Mutating an antibody Fv against Sle1_107

The target is the Streptomyces protein Sle1_107: MARFQIVTTDDQAHTEGEPSFAFQSLGHDSVRLTTYDHDGDYVVLRYEHGLELSIPEHRIKHIATTPAA

The starting Fv, with heavy (H:) and light (L:) chains each numbered sequentially: VH: QVQLQESGPGLVKPSETLSLTCAVSGYSMNSNIAYGWIRQPPGKGLEWIGSIDVDGVRSYNPSLKSRVTISVDTSKNQFSLKLSSVTAADTAVYYCAGIDTTTREIDNWGQGTLVTVSS VL: QSVLTQPPSVSAAPGQKVTISCSGSSSSMKNLNISWYQQLPGTAPKKLIYDNNKRPSGIPDRFSGSKSGTSATLGITGLQTGDEADYYCGTVSVSFAAVFGGGTKLEIK

Predicted starting complex, target first:
Amino acid sequence: MARFQIVTTDDQAHTEGEPSFAFQSLGHDSVRLTTYDHDGDYVVLRYEHGLELSIPEHRIKHIATTPAA
Amino acid sequence: QVQLQESGPGLVKPSETLSLTCAVSGYSMNSNIAYGWIRQPPGKGLEWIGSIDVDGVRSYNPSLKSRVTISVDTSKNQFSLKLSSVTAADTAVYYCAGIDTTTREIDNWGQGTLVTVSS
Amino acid sequence: QSVLTQPPSVSAAPGQKVTISCSGSSSSMKNLNISWYQQLPGTAPKKLIYDNNKRPSGIPDRFSGSKSGTSATLGITGLQTGDEADYYCGTVSVSFAAVFGGGTKLEIK
Repeated sequence: MARFQIVTTDDQAHTEGEPSFAFQSLGHDSVRLTTYDHDGDYVVLRYEHGLELSIPEHRIKHIATTPAA
Repeated sequence: QVQLQESGPGLVKPSETLSLTCAVSGYSMNSNIAYGWIRQPPGKGLEWIGSIDVDGVRSYNPSLKSRVTISVDTSKNQFSLKLSSVTAADTAVYYCAGIDTTTREIDNWGQGTLVTVSS
Repeated sequence: QSVLTQPPSVSAAPGQKVTISCSGSSSSMKNLNISWYQQLPGTAPKKLIYDNNKRPSGIPDRFSGSKSGTSATLGITGLQTGDEADYYCGTVSVSFAAVFGGGTKLEIK
């Protein structure tokens, strides 16, 4: 079960454990979203292999979380 | 016609922050073009530093990510690079570039600016 | 090491043909389009080939590109002394992360 989901104002969802194909030029067919952090005015999406995408806070609609069991 | 022009100090001391601005002219920034920073050490190849779109979404080269901040200011038609804790290895020509968001091609390059890291 | 590998140099006589290879080291490259950039001495790179095999307006048809799997090739025929430059292959992913080959110096002898 996913521990978090980040939804942007354009209704795109970024779900923990979901594969991303956005980094293929860097040599990765797919990488999974593992965690996120708040960093100043940004939410940093952290993927496998140290790959990142930073999204401004004002583009975040909500972050849904489930407590770790 | 889109034109890109880098500006900033050509000399930076070791351990300090390299700071560059790219002015975009002939085109108002919108979602059709994303922007990138690419550098080239003298006599060496091209290295992508990072990219940003007009909504502020950023991606960074993993080897540089801990030292890089890229920002966009659409009201000024500009985007910027900060590279912290520089060493002589950061001496390079720095290019700003325009990336077509649909085709993902680098259509436009600035003329480049040499930044030398030296005491 | 770059994910895209190019020979460091190639040479040929004026009027002849040369090819420049660009080999992807990862299977992730099979679904990405390759572009080629020409960098004349002392200048910024410029787009020479895009979408694997297409020429921008103003690029003569003696420049050609192809891609098979994870490997791409730039072909140049009718070589002119003005073609002496560095040539880079590159690709850009959905995140706008760009990767370039190491570059190939073309010498006209």

All structures and binding effects described here come from computation rather than measurement.

1. After L:V99→Q, how well is this binder predicted to bind? Probably better than before. In CDR-L3, the valine rests against target S25 and L26, whereas the glutamine keeps only S25, and L:V94 slips away from target A22. These losses do not explain the gain, though a polar amide may suit the neighborhood of a serine. This mutant becomes the parent sequence.

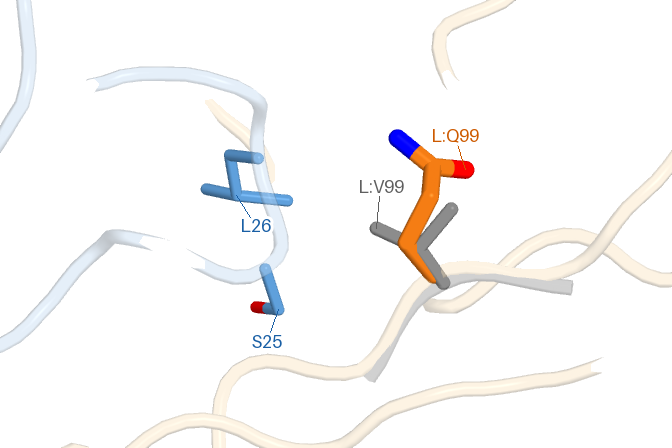
L:V99→Q beside target S25 and L26, with the old side chain gray, the new one orange and target residues blue. Each close-up shows one of several predicted models, with close polar atoms joined by dashes; the text follows the consensus of the predictions, so the two can differ.

2. If L:S28→R were made, would you expect a stronger or weaker binder? Much weaker, by prediction. This CDR-L1 serine hydrogen-bonds to the backbone of target Q24 and lies against Q24 and D29. Arginine only grazes the loop and forms no salt bridge with D29, while L:S26 and L:M29 lose their contacts with target G27 and S25. A long, charged side chain seems to fit poorly here.

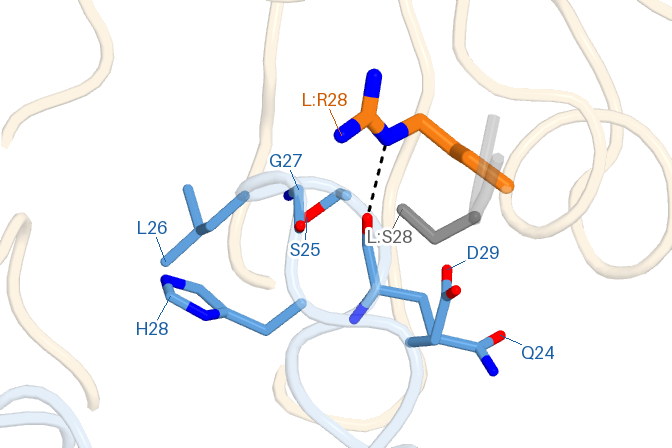
L:S28→R with the target stretch from Q24 to D29.

3. Does H:D55→N undermine the predicted binding of the parent sequence? No, it keeps pace. The CDR-H2 aspartate forms a salt bridge with target R59, and asparagine replaces it with a hydrogen bond while staying against the same residue. L:T91 loses contact with target S25. A neutral polar partner apparently serves R59 about as well as a charged one, and the parent sequence retains H:D55.

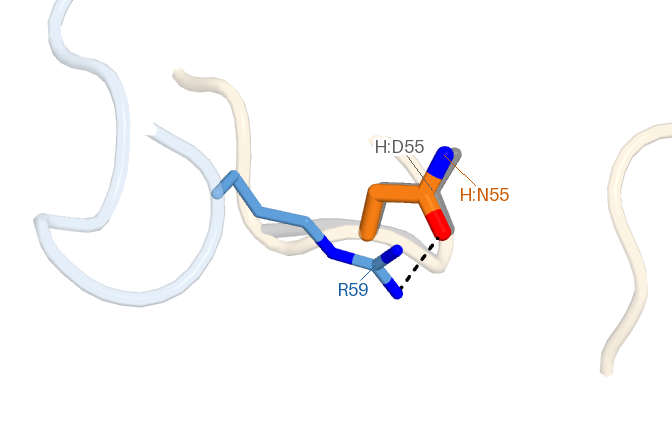
H:D55→N next to target R59.

4. Does the mutant with L:N31→E, L:V94→P and L:A98→L show enhanced predicted affinity over the parent sequence? No, diminished. In CDR-L3, proline settles against target F21 and A22, where valine only brushed A22. L:E31 in CDR-L1 remains marginal to target Q24, as does L:L98 to S25 and L26. Nearby, L:S93 trades its hydrogen bond to the target A22 backbone for bonds to the Q24 and S25 backbone, and both it and L:T91 lose packing against S25. This rearrangement may be the cost, but no single mutation can be blamed.

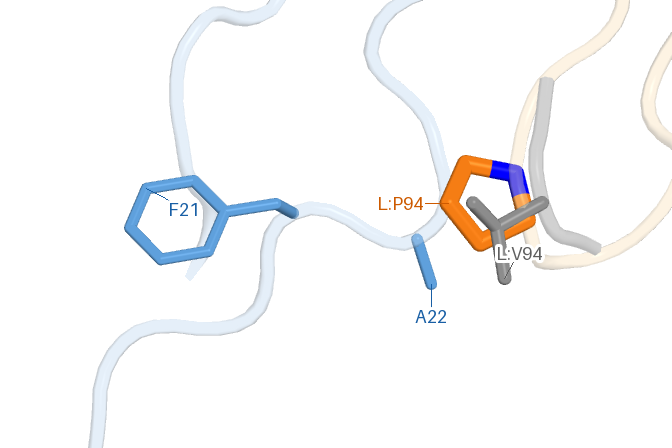
L:V94→P with target F21 and A22.

5. Is it true that L:S95→V would leave predicted binding unaffected? Yes, essentially unaffected. The CDR-L3 serine hydrogen-bonds to the backbone of target A22 and touches A22 and F23. Valine gives up those bonds but keeps the packing and reaches target L53. L:V94 regains A22, while L:S93 and L:M29 lose some of their contacts. Added nonpolar contact plausibly offsets the lost hydrogen bonds, and the parent sequence stays as it is.

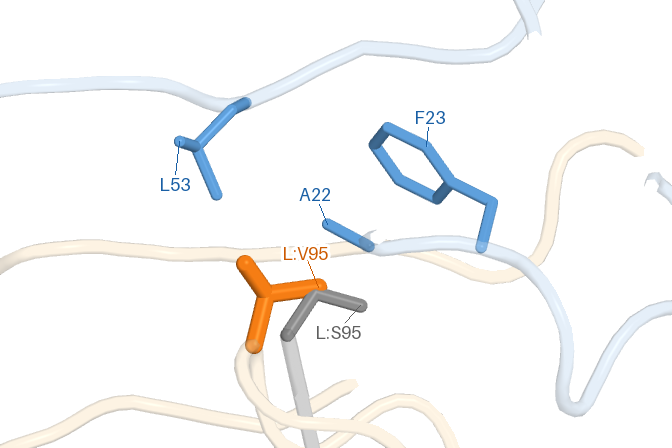
L:S95→V among target A22, F23 and L53.

6. After L:S93→T, how well is this binder expected to bind? Probably far less well than before. This CDR-L3 serine nestles against target F23, Q24 and S25, hydrogen-bonding to S25 and to the A22 backbone. With threonine, no reliable binding arrangement emerges. Because the hydroxyl is preserved, the likely problem is that the site has no room for an extra methyl group.

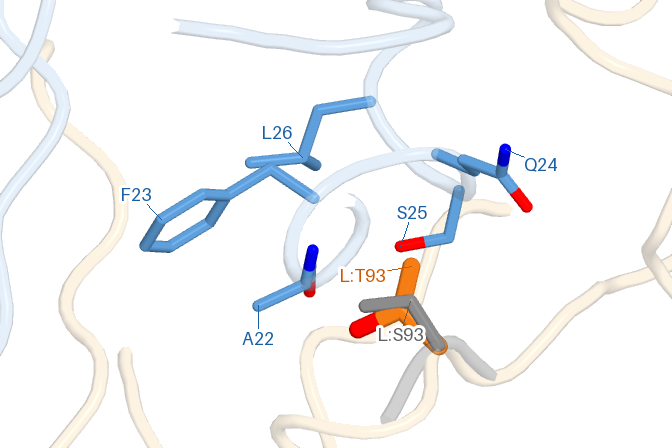
L:S93→T overlaid on the parent sequence's pose, with target A22 through L26.

7. If H:R58→S, L:L32→W and L:S93→K were made, would you expect a stronger or weaker binder? Far weaker, according to the prediction. In the parent sequence, H:R58 of CDR-H2 lies against target Y42 and S54 and pairs backbone to backbone with S54, while L:L32 of CDR-L1 covers target Q24 and S25. The mutant cannot be placed on the target with confidence. The effects are inseparable, although lysine at L:93 is suspect, given that even threonine is poorly tolerated there.

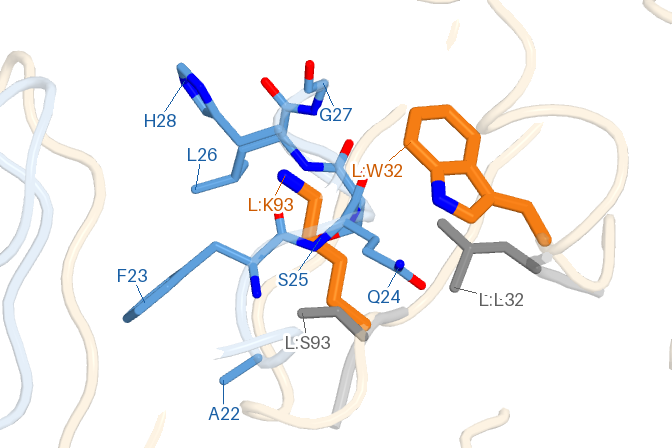
L:S93→K and L:L32→W overlaid on the parent sequence's pose, with target A22 through H28.

8. Do H:G56→A, L:N31→E and L:S93→L undermine the predicted binding of the parent sequence? Yes, severely. H:G56 in CDR-H2 originally skims target Y42, S54 and P56, and L:N31 skims Q24. The mutant yields no dependable complex, so its new contacts are unknown. Leucine removes the hydrogen-bonding hydroxyl of L:S93 and adds bulk, which could be enough, but the other mutations may contribute.

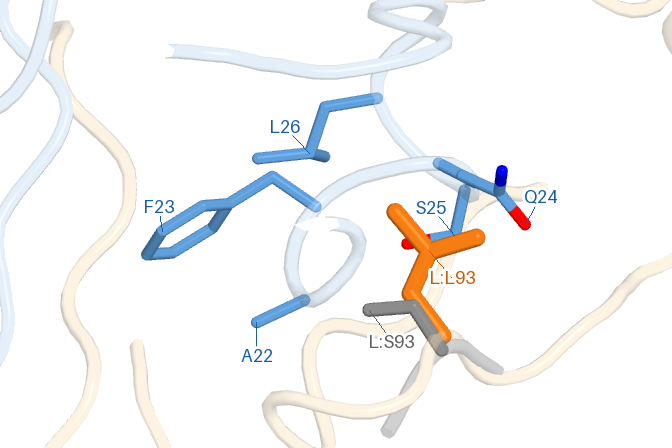
L:S93→L overlaid on the parent sequence's pose, with target A22 through L26.

9. Does the mutant with H:V57→T and L:K30→G show enhanced predicted affinity? No, diminished. In CDR-H2, valine makes only glancing contact with target S54, I55 and P56, whereas threonine meets L53 and hydrogen-bonds to R59. Position L:30 in CDR-L1 has no lasting target contact before or after. The contacts therefore do not explain the drop. Glycine might loosen its loop, or a hydroxyl might be unwelcome beside nonpolar target residues.

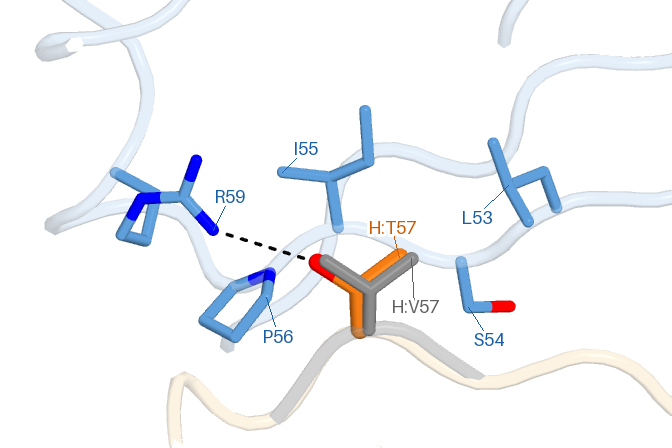
H:V57→T with target L53, S54, I55, P56 and R59.

10. Is it true that H:G56→S would leave predicted binding unaffected? No, binding would be expected to drop sharply. Although the glycine hardly touches target Y42, S54 and P56, replacing it alone leaves the binding mode uncertain. The CDR-H2 turn may need a backbone shape that favors glycine, or there may be no space for a side chain. Either would also fit the alanine in mutant 8.

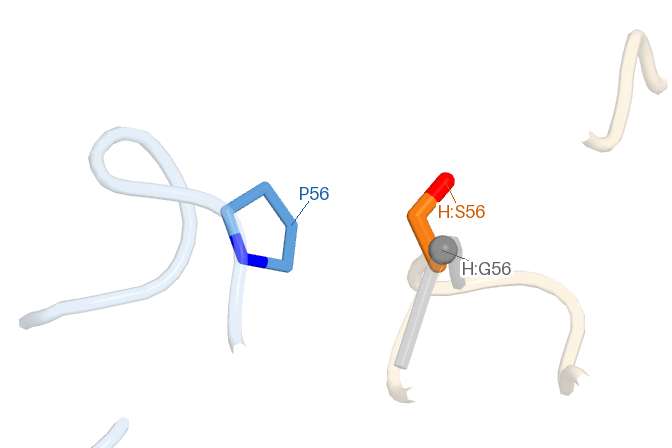
H:G56→S near target P56.

11. After L:T91→R, how well is this binder predicted to bind? Probably less well than before. Like threonine, the CDR-L3 arginine touches target S25, and it adds a hydrogen bond to that residue's backbone. L:V94 also regains target A22. However, L:S28 loses its hydrogen bond and packing with target Q24, and L:S26 leaves G27. The larger side chain seems to win its bond at the expense of CDR-L1.

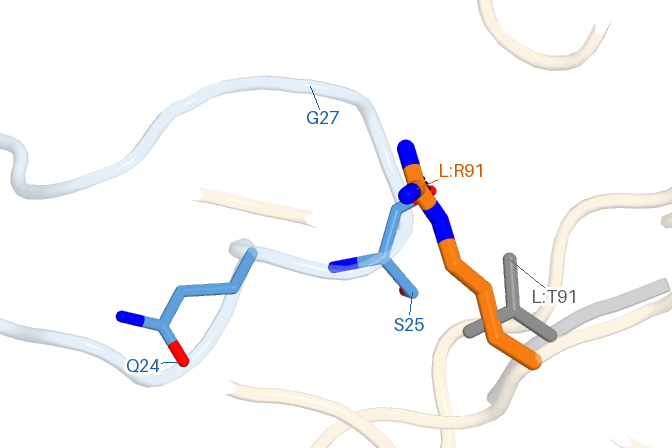
L:T91→R with target Q24, S25 and G27.

12. If L:L32→K were made, would you expect a stronger or weaker binder? Much weaker, as modelled. Leucine offers a compact nonpolar surface to target Q24 and S25, and with lysine no convincing bound structure is found. Burying a charge there is probably costly. Together with the tryptophan in mutant 7, this suggests that size and character both matter, though only lysine is tested alone.

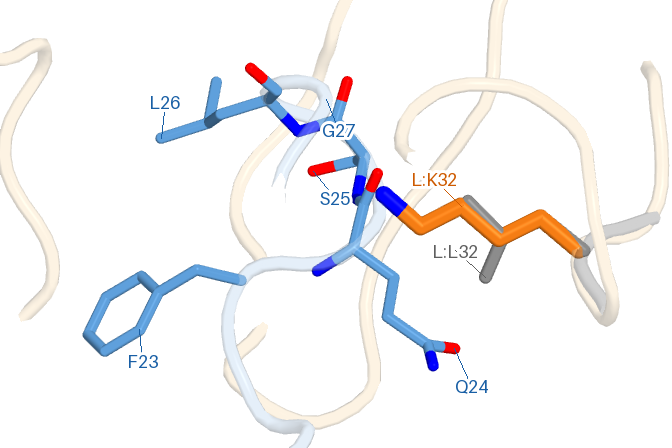
L:L32→K overlaid on the parent sequence's pose, with target F23 through G27.

13. Do H:R58→L and L:S28→I undermine the predicted binding of the parent sequence? No, they build on it. Leucine preserves the packing on target Y42 and S54 and the backbone hydrogen bond to S54, so these do not require arginine. Isoleucine gives up the serine's hold on target Q24 and D29 and lies against S25 instead. L:S27, L:N31 and L:V94 gain packing on target D29, Q24 and A22, respectively, while L:S26 and L:M29 lose their contacts. Leucine may suit the aromatic ring of Y42, and CDR-L1 may settle more favorably, but neither mutation is isolated. Both pass into the parent sequence.

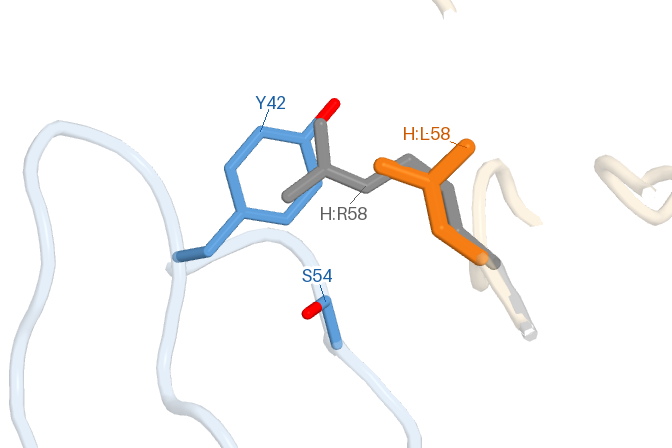
H:R58→L against target Y42 and S54.

14. Does the mutant with H:G56→T and L:S27→K show enhanced predicted affinity over the parent sequence? No, greatly diminished. L:S27 in CDR-L1 touches and hydrogen-bonds to target D29. Lysine could in principle pair with that aspartate, but the mutant gives no trustworthy complex in which to check. Since serine at H:56 is already damaging by itself, the bulkier threonine is a plausible cause, leaving the effect of the lysine unknown.

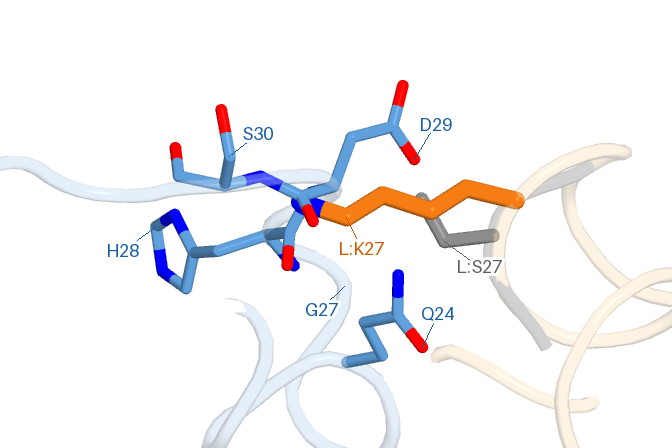
L:S27→K overlaid on the parent sequence's pose, with target Q24, G27, H28, D29 and S30.

15. Is it true that H:N32→G, H:T103→Y and L:V94→I would leave predicted binding unaffected? No, binding would be expected to rise. Isoleucine at L:94 rests on target A22 just as valine does, perhaps covering it more fully. Neither H:32 in CDR-H1 nor H:103 in CDR-H3 holds a persistent target contact, before or after. The contacts leave the gain unexplained, and all three mutations are carried forward together.

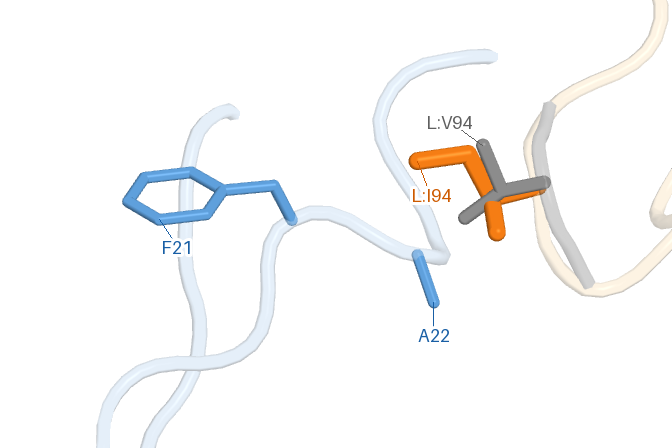
L:V94→I with target F21 and A22.

The best design overall is mutant 15, which combines H:N32→G, H:R58→L, H:T103→Y, L:S28→I, L:V94→I and L:V99→Q. It is predicted to bind far better than the starting Fv, with a confidently modelled interface.

Its sequence is: VH: QVQLQESGPGLVKPSETLSLTCAVSGYSMNSGIAYGWIRQPPGKGLEWIGSIDVDGVLSYNPSLKSRVTISVDTSKNQFSLKLSSVTAADTAVYYCAGIDTTYREIDNWGQGTLVTVSS VL: QSVLTQPPSVSAAPGQKVTISCSGSSSIMKNLNISWYQQLPGTAPKKLIYDNNKRPSGIPDRFSGSKSGTSATLGITGLQTGDEADYYCGTVSISFAAQFGGGTKLEIK

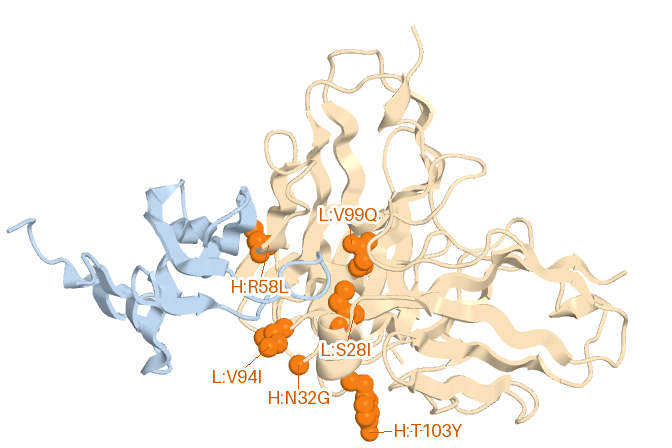
The whole final complex, with the target pale blue, the binder pale orange and side chains that differ from the start as orange spheres.

Against this target, the predictions favor a close light-chain fit along the loop from A22 to D29. They call for a small hydrogen-bonding serine at L:93 and a leucine at L:32 over target Q24 and S25. Glutamine suits L:99, where it hydrogen-bonds to the target S25 backbone in the final model. L:I94 and L:S95 cover target A22, with valine tolerated at L:95, while L:A97 meets S25 and L26, and L:S27 bonds to D29.

On the heavy chain, the predictions favor glycine at H:56, backbone pairing of H:58 with target S54, where leucine is accommodated beside Y42, and aspartate or asparagine at H:55 facing R59. The framework also takes part, with H:W48 on target L26, H:P62 on L51 and H:K65 in a salt bridge with E52, although these positions are untested. The changes to avoid are added bulk at H:56 or L:93 and long, positively charged side chains at L:28, L:32 or L:91.